Engineering a nanobody against a Vibrionaceae short-chain dehydrogenase

The nanobody covers a patch of this Vibrionaceae short-chain dehydrogenase formed largely by helices and loops, where aromatic side chains lie among polar and acidic ones. All the structures and binding effects described here come from computation rather than experiment.

Target sequence: MKILIIGASKGLGFYLSHHFQDAEVYTISRIKIDSEGINAYQVDVSPDKNPDYSFLHGVKFDLIVYLASLWGESAQLKTSELVNFLNVGPIGYLNVINELIDMGSVNEKCKIVSIGSTAEISESRQYPAFKISKKLLNEISKNLQSIHKNLNFTHFTMGGIGEGRIENSSVAQIINNIISLDENTVVSHITLKSNDDV

Starting nanobody: QVKLQESGGGLVQPGESLTLSCAVSVRNLDEYLLGWYRQAPGKQREMVASILLGTYRKYLDSVKGRFTVSRDNTKNTVKLQMNSLKPEDTAIYYCNAIFFGLDSDEHYWGQGTQVTVSS

Co-folded model of the target and the binder:
């Protein structure tokens, strides 16, 4: 099984990159990870950086996980702020997925996972750019599924990860369950919360 | 509350070995990038070794082949086996744990244990 993790240099992405021990793991991040047995590449996914994905030519993925995202306060919702969030998050996602499909780098029924936030569904006065970017990411996932009926898109709407909150292993377990489903069953959306989020 | 407690430091001769141990008070050790850092007098703190799950290990180049990081999930401990110790290994050694979050990571440090290799 061949797996692509985008946004892998830290956080959940770094954890997931090392979770799949029996898979051929490929990673994309701004800071290249130095891990034995991982095919790591340094790429900034923002479209204004003109990312080149040709190094993935000839590779066909069974799972793609997109975790690249900015984080930060944006209470004034400045235009350049929002543009930066959109470029790294939803537009970067759309761009890389389109490139991989165009190159034939996705297998039939490839599982494509996007990682959103409970900010999509809750009040946030401090983080509107983050909220908007994650809502658009979800909407792009839905539209890509409608366009590519031969692929399986899943959007996670997730609460905070941390000690006493959502664990990285719980996210990994859900992704493992998605991978093991029959090819005719699509999980379109998952809302995942900790006890502190409910 | 996450707490880290180092033990096993001391004074040794060049060429000898020490084992550092760190007790990590967490629910699930697998959630953490665990590591050992050191700081010699007048120098910056540097990563010595780190471990995540069963698949990731990284070492400072100058200790590669001499030091081995390991963990025991049943005892919630992280160990650093230090062989062929040299005077330049003299430092305070710190246990570190990083919980990878979605938007930010949580960093936890022990108080440190002194390792002195006499010349």
């Amino acid at each position: 099984m061949k797996i692509l993790i985008i946004g892998a240099s830290k956080g959940l992405g770094f954890y997931l990159s090392h979770h799949f021990q029996d898979a051929e793991v490929y990673t994309i991040s701004r800071i290249k990870i130095d891990s034995e047995g991982i095919n790591a590449y340094q790429v900034d996914v923002s479209p204004d950086k003109n990312p080149d994905y040709s190094f993935l030519h000839g590779v066909k993925f069974d799972l793609i996980v997109y975790l690249a995202s900015l984080w930060g306060e944006s209470a004034q919702l400045k235009t350049s702020e929002l543009v930066n969030f959109l470029n790294v998050g939803p537009i970067g996602y759309l761009n890389v997925i389109n490139e991989l499909i165009d190159m034939g780098s996705v297998n039939e029924k490839c599982k494509i996972v996007s990682i959103g936030s409970t900010a999509e569904i809750s009040e946030s006065r401090q983080y509107p750019a983050f909220k908007i970017s994650k809502k658009l990411l979800n909407e792009i996932s839905k539209n890509l599924q409608s366009i590519h009926k031969n692929l399986n898109f899943t959007h996670f709407t997730m609460g905070g990860i941390g000690e006493g909150r959502i664990e990285n292993s719980s996210v990994a377990q859900i992704i493992n369950n998605i991978i093991s489903l029959d090819e005719n069953t699509v999980v379109s959306h998952i809302t995942l919360k900790s006890n502190d989020d409910v | 509350q996450v707490k880290l407690q180092e033990s096993g430091g001391g004074l040794v001769q060049p060429g000898e070995s020490l084992t550092l141990s760190c007790a990590v008070s967490v629910r699930n050790l697998d959630e953490y990038l665990l590591g050992w850092y050191r700081q010699a007098p007048g120098k910056q703190r540097e990563m010595v070794a780190s471990i995540l799950l069963g698949t990731y290990r990284k070492y400072l180049d100058s200790v590669k082949g001499r030091f081995t990081v390991s963990r025991d999930n049943t005892k919630n401990t992280v160990k650093l086996q230090m062989n062929s110790l040299k005077p330049e290994d003299t430092a305070i050694y710190y246990c570190n744990a990083i919980f990878f979050g979605l938007d930010s990571d949580e960093h936890y440090w022990g108080q440190g244990t002194q390792v002195t290799v006499s010349s």

Residues are numbered sequentially along each chain, not by an antibody scheme. Each round makes its swaps in the best design so far and is compared with that design.

Round 1. F100D and L102W alter CDR3, where F100 lies against target G11 and F14, and L102 against target I161. Predicted binding is much weaker. No reliable pose emerges, so neither burying a charge nor adding bulk can be singled out as the cause.

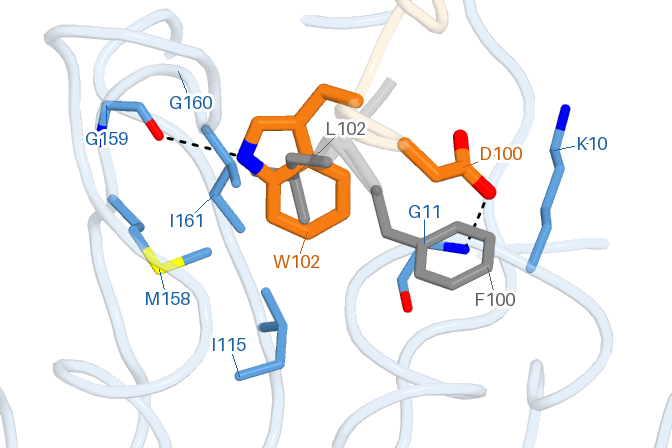
F100D and L102W near target G11 and I161, with old side chains gray, new ones orange and target residues blue. Each close-up shows one of several predicted models, with close polar atoms joined by dashes; some don't hold up in repeat predictions, and the text doesn't count them.

Round 2. D103Y and Y108W replace CDR3 residues that respectively contact target W71 and graze target E163. Predicted affinity increases, and both swaps are kept. Y103 packs against target W71 and F130 and hydrogen-bonds to K134, while W108 rests on target E163. Tyrosine plausibly suits these aromatic neighbours better than aspartate, although either swap may contribute.

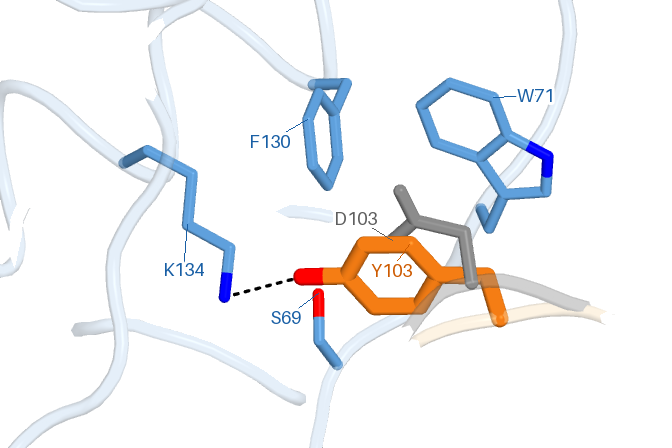
D103Y with target S69, W71, F130 and K134.

Round 3. Y56W enlarges a CDR2 ring lying against target F14, H18 and S35. Predicted binding is weaker. W56 keeps the aromatic contacts and hydrogen-bonds to target S35, but binder L52 and T55 each lose a contact, suggesting that the larger ring displaces its neighbours.

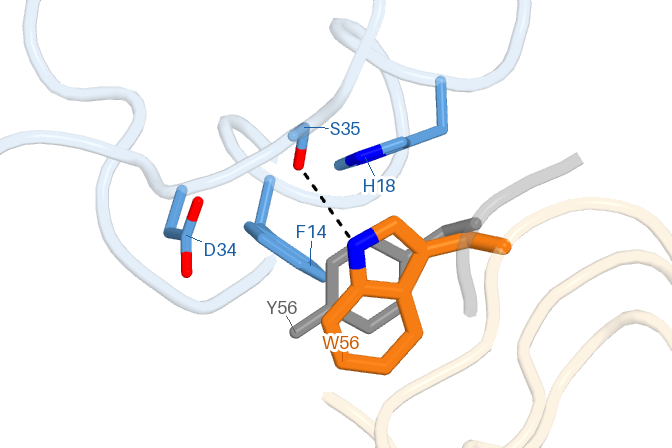
Y56W with target F14, H18, D34 and S35.

Round 4. E31S and E106Y remove two acids. In CDR1, E31 hydrogen-bonds to target N168 and S169 but sits near the like-charged E167; in CDR3, E106 bonds to the backbone of target E163. Predicted affinity decreases. S31 bonds to all three of its target neighbours, whereas Y106 only brushes target I161. Lost CDR3 contacts may outweigh any relief of repulsion.

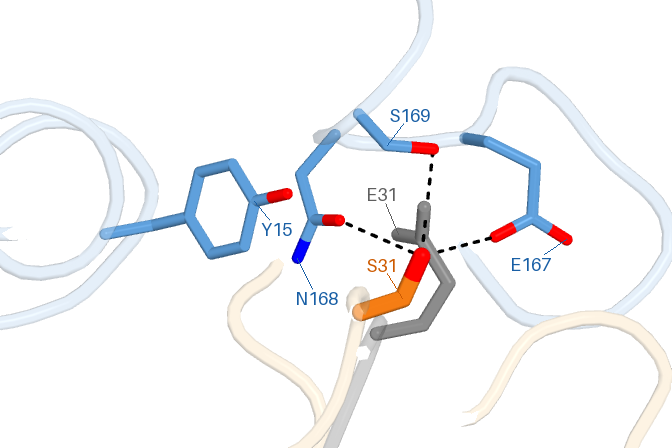
E31S with target E167, N168 and S169.

Round 5. G101L adds a side chain to CDR3 where glycine only skims target G11, L12 and I161. Predicted binding is stronger, and the swap is carried forward. Binder L101 and L102 both form backbone hydrogen bonds with target L12. Leucine, being less flexible than glycine, may hold the loop in a shape suited to this pairing.

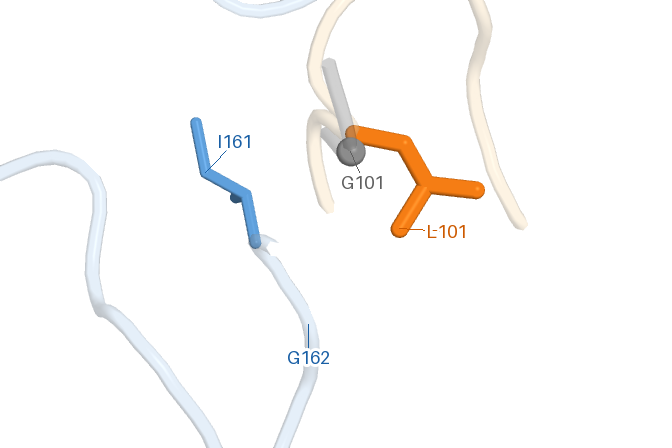
G101L beside target I161 and G162.

Round 6. F99Y adds a hydroxyl to a CDR3 ring that rests on target I161, G162 and E163. Predicted affinity decreases sharply. The model finds no dependable pose; perhaps the extra polar group is hard to accommodate here.

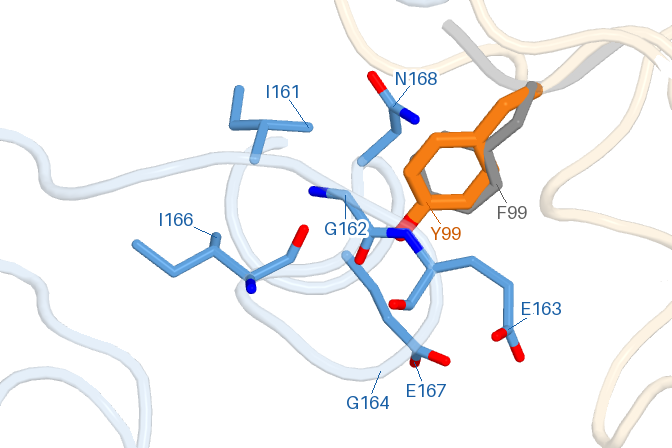
F99Y near target I161, G162 and E163, with the variant laid onto the earlier design's pose.

Round 7. Y56H shrinks the ring contacting target F14, H18 and S35, while F99Y again modifies the one beside target I161 to E163. Predicted binding is far weaker. H56 has no lasting contact, and although Y99 bonds to the backbone of target G162, binder L102 loses its pairing with target L12. Since F99Y is harmful alone, the cost of Y56H is uncertain.

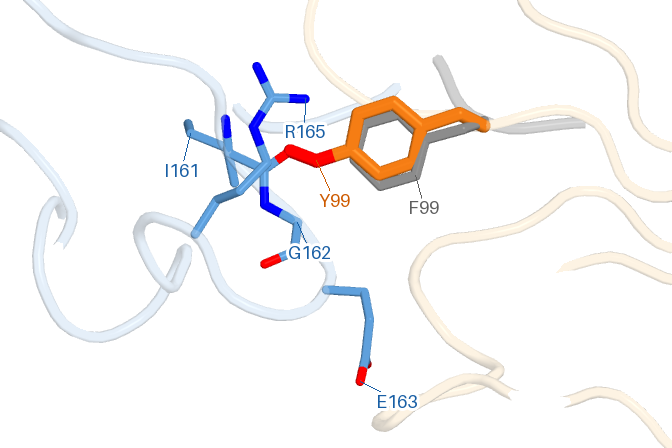
F99Y near target I161, G162 and E163, with the old binder laid onto the new pose.

Round 8. L52F and T55V change CDR2, where L52 touches target F14 and H18, and T55 touches target Q21 and bonds to the H18 backbone. The pair decreases predicted affinity. F52 now lies against target Y15 and H18. V55 still touches Q21 but lacks a hydroxyl for hydrogen bonding, a possible source of the loss.

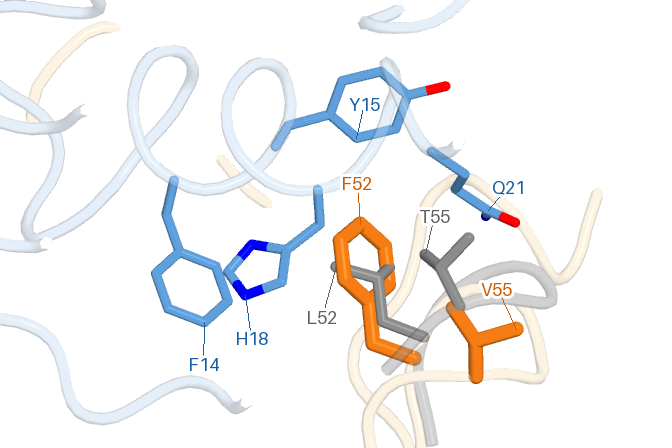
L52F and T55V with target F14, Y15, H18 and Q21.

Round 9. T55V alone replaces the threonine that contacts target H18 and Q21. Predicted binding is much weaker. The hydrogen bond disappears, and binder Y56 loses contact with target F14. Valine resembles threonine in size, so the hydroxyl probably matters. The milder loss in round 8 suggests that L52F partly compensates.

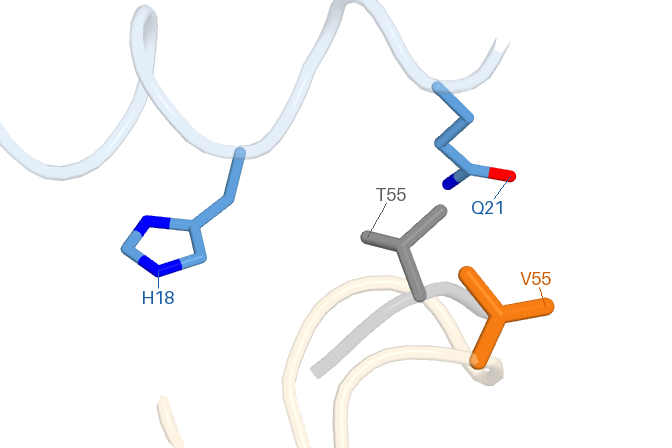
T55V beside target H18 and Q21.

Round 10. L52F, at the leucine touching target F14 and H18, is paired with F99A, which removes the ring on target I161 to E163. Predicted affinity increases, and both swaps are retained. F52 spans target F14, Y15 and H18. A99 makes no steady contact, but CDR1 residues V26 and R27 now reach target E163, and L33 reaches F14. Aromatic packing and room for CDR1 to settle may both help, despite the loss of binder T55's bond to target H18.

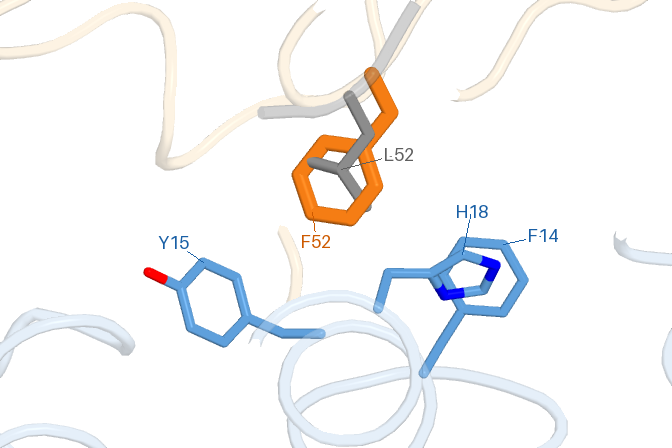
L52F with target F14, Y15 and H18.

Round 11. V26R places a positive charge where valine rests on target E163. Predicted binding is weaker. R26 forms a salt bridge with E163, but binder R27 loses its bonds to target E163 and E167, and binder Y32 its bond to E163. The new bridge apparently costs more than it supplies.

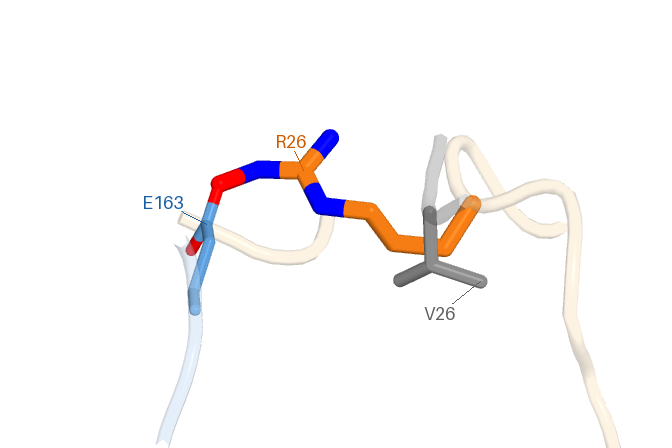
V26R beside target E163.

Round 12. R27E reverses a charge that pairs with target E167, and D105Q neutralizes a CDR3 residue that touches target K10 and bonds to the G11 backbone. A large decrease in predicted affinity follows. E27 faces the like-charged E167, and Q105 barely reaches its former partners. Both changes plausibly spoil the match of charges.

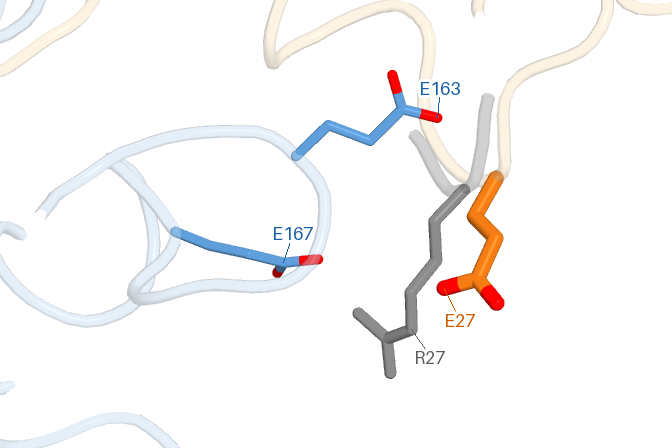
R27E with target E163 and E167.

Round 13. R57T shortens a CDR2 residue with no persistent target contact. Predicted binding is essentially unchanged, and R57 stays. T57 makes no steady contact either, which probably explains the indifference, although nearby contacts shift.

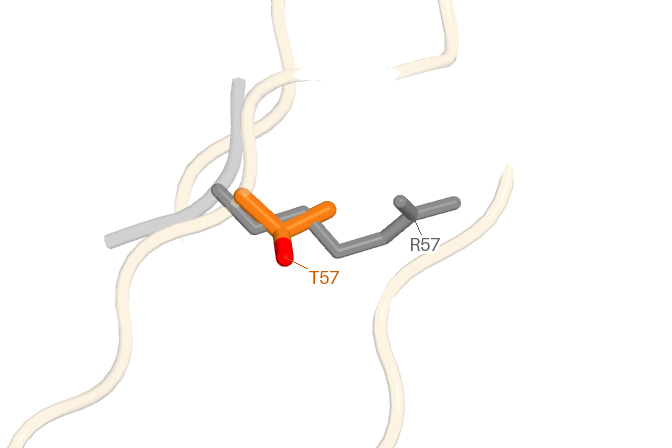
R57T, with no target residue close enough to be drawn.

Round 14. Y32L and L33F alter CDR1, where Y32 hydrogen-bonds to target E163 and L33 touches target F14. Predicted affinity decreases. L32 cannot make that bond, and while F33 stays on target F14, binder Y56 loses contact with it. Either the missing hydroxyl or crowding could be responsible.

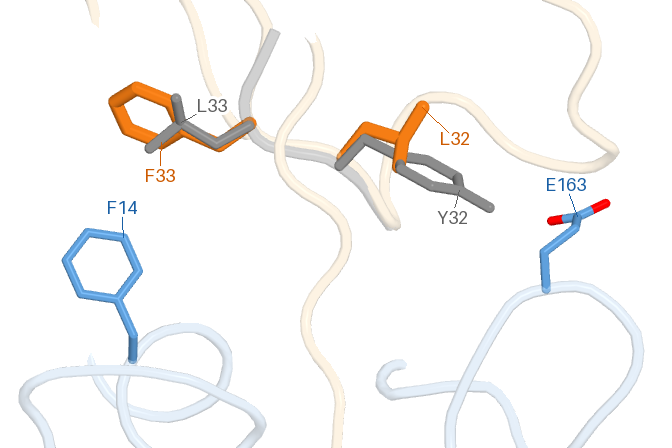
Y32L and L33F with target F14 and E163.

Round 15. F100W enlarges the ring against target G11, F14 and Y15, and D105E lengthens the acid beside target K10 and G11. Predicted binding is far weaker. W100 no longer touches Y15, and E105 has no stable contact. Each swap preserves chemical character, so size and reach probably matter in at least one position.

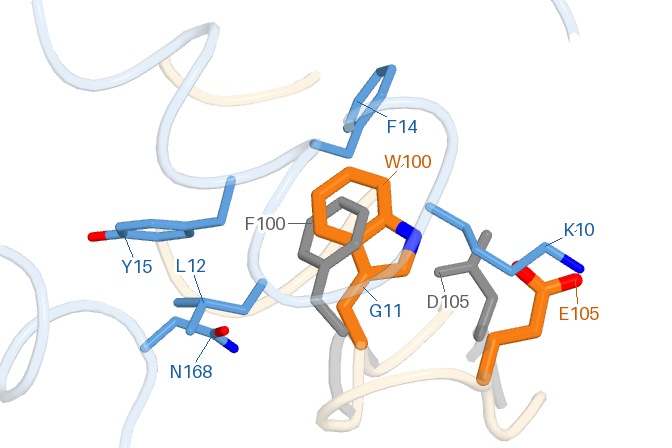
F100W and D105E with target K10, G11, F14 and Y15.

Round 16. V26N and F52H introduce polar side chains where valine contacts target E163 and phenylalanine contacts target F14, Y15 and H18. Predicted affinity decreases greatly. N26 disengages, H52 loses F14, and binder R27 loses its bonds to target E163 and E167. Poorer nonpolar packing at either site could explain this.

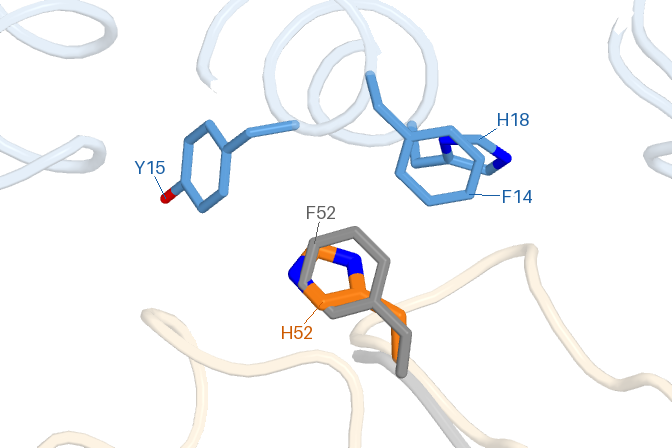
F52H with target F14, Y15 and H18.

Round 17. E31G removes the side chain bonded to target N168 and S169, and F52Y adds a hydroxyl to the ring against target F14, Y15 and H18. Predicted binding is much weaker. With no trustworthy pose, contacts cannot show which swap is responsible.

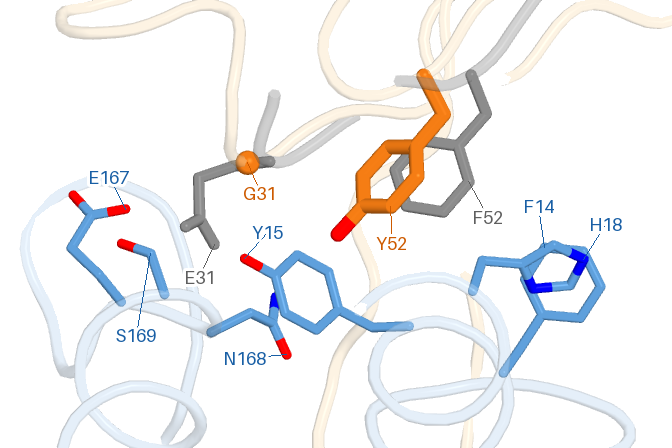
E31G and F52Y with target F14, Y15, H18, N168 and S169.

The best design overall comes from round 10 and carries L52F, F99A, G101L, D103Y and Y108W. Its interface is modelled with confidence, and its predicted binding is far stronger than that of the starting nanobody.

Final nanobody: QVKLQESGGGLVQPGESLTLSCAVSVRNLDEYLLGWYRQAPGKQREMVASIFLGTYRKYLDSVKGRFTVSRDNTKNTVKLQMNSLKPEDTAIYYCNAIAFLLYSDEHWWGQGTQVTVSS

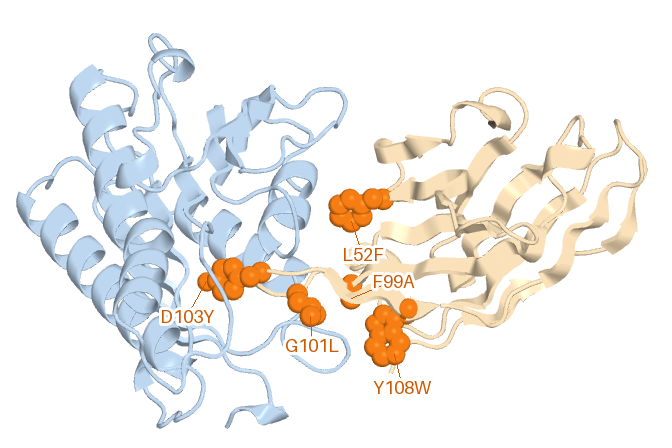
The final complex, with the target pale blue, the binder pale orange and side chains that differ from the start as orange spheres.

The predictions favor aromatic rings of the right size around target F14, Y15 and H18: phenylalanine at binder positions 52 and 100, and tyrosine at 56. They also favor binder Y103 against target W71, F130 and K134, and leucine at 101, where the CDR3 backbone pairs with target L12. Evidence for individual residues is less certain where swaps come in pairs.

Polar contacts appear to complete the interface. The favored design keeps binder T55 hydrogen-bonded to target Q21, R27 paired with target E167, Y32 bonded to target E163, E31 bonded to target N168 and S169, and the short acid D105 beside target K10 and G11. Position 99 tolerates alanine, at least alongside F52. The swaps most clearly disfavored are tyrosine at 99, valine at 55, tryptophan at 56 and arginine at 26, the last two because their new bonds seem to come at the expense of neighbouring contacts.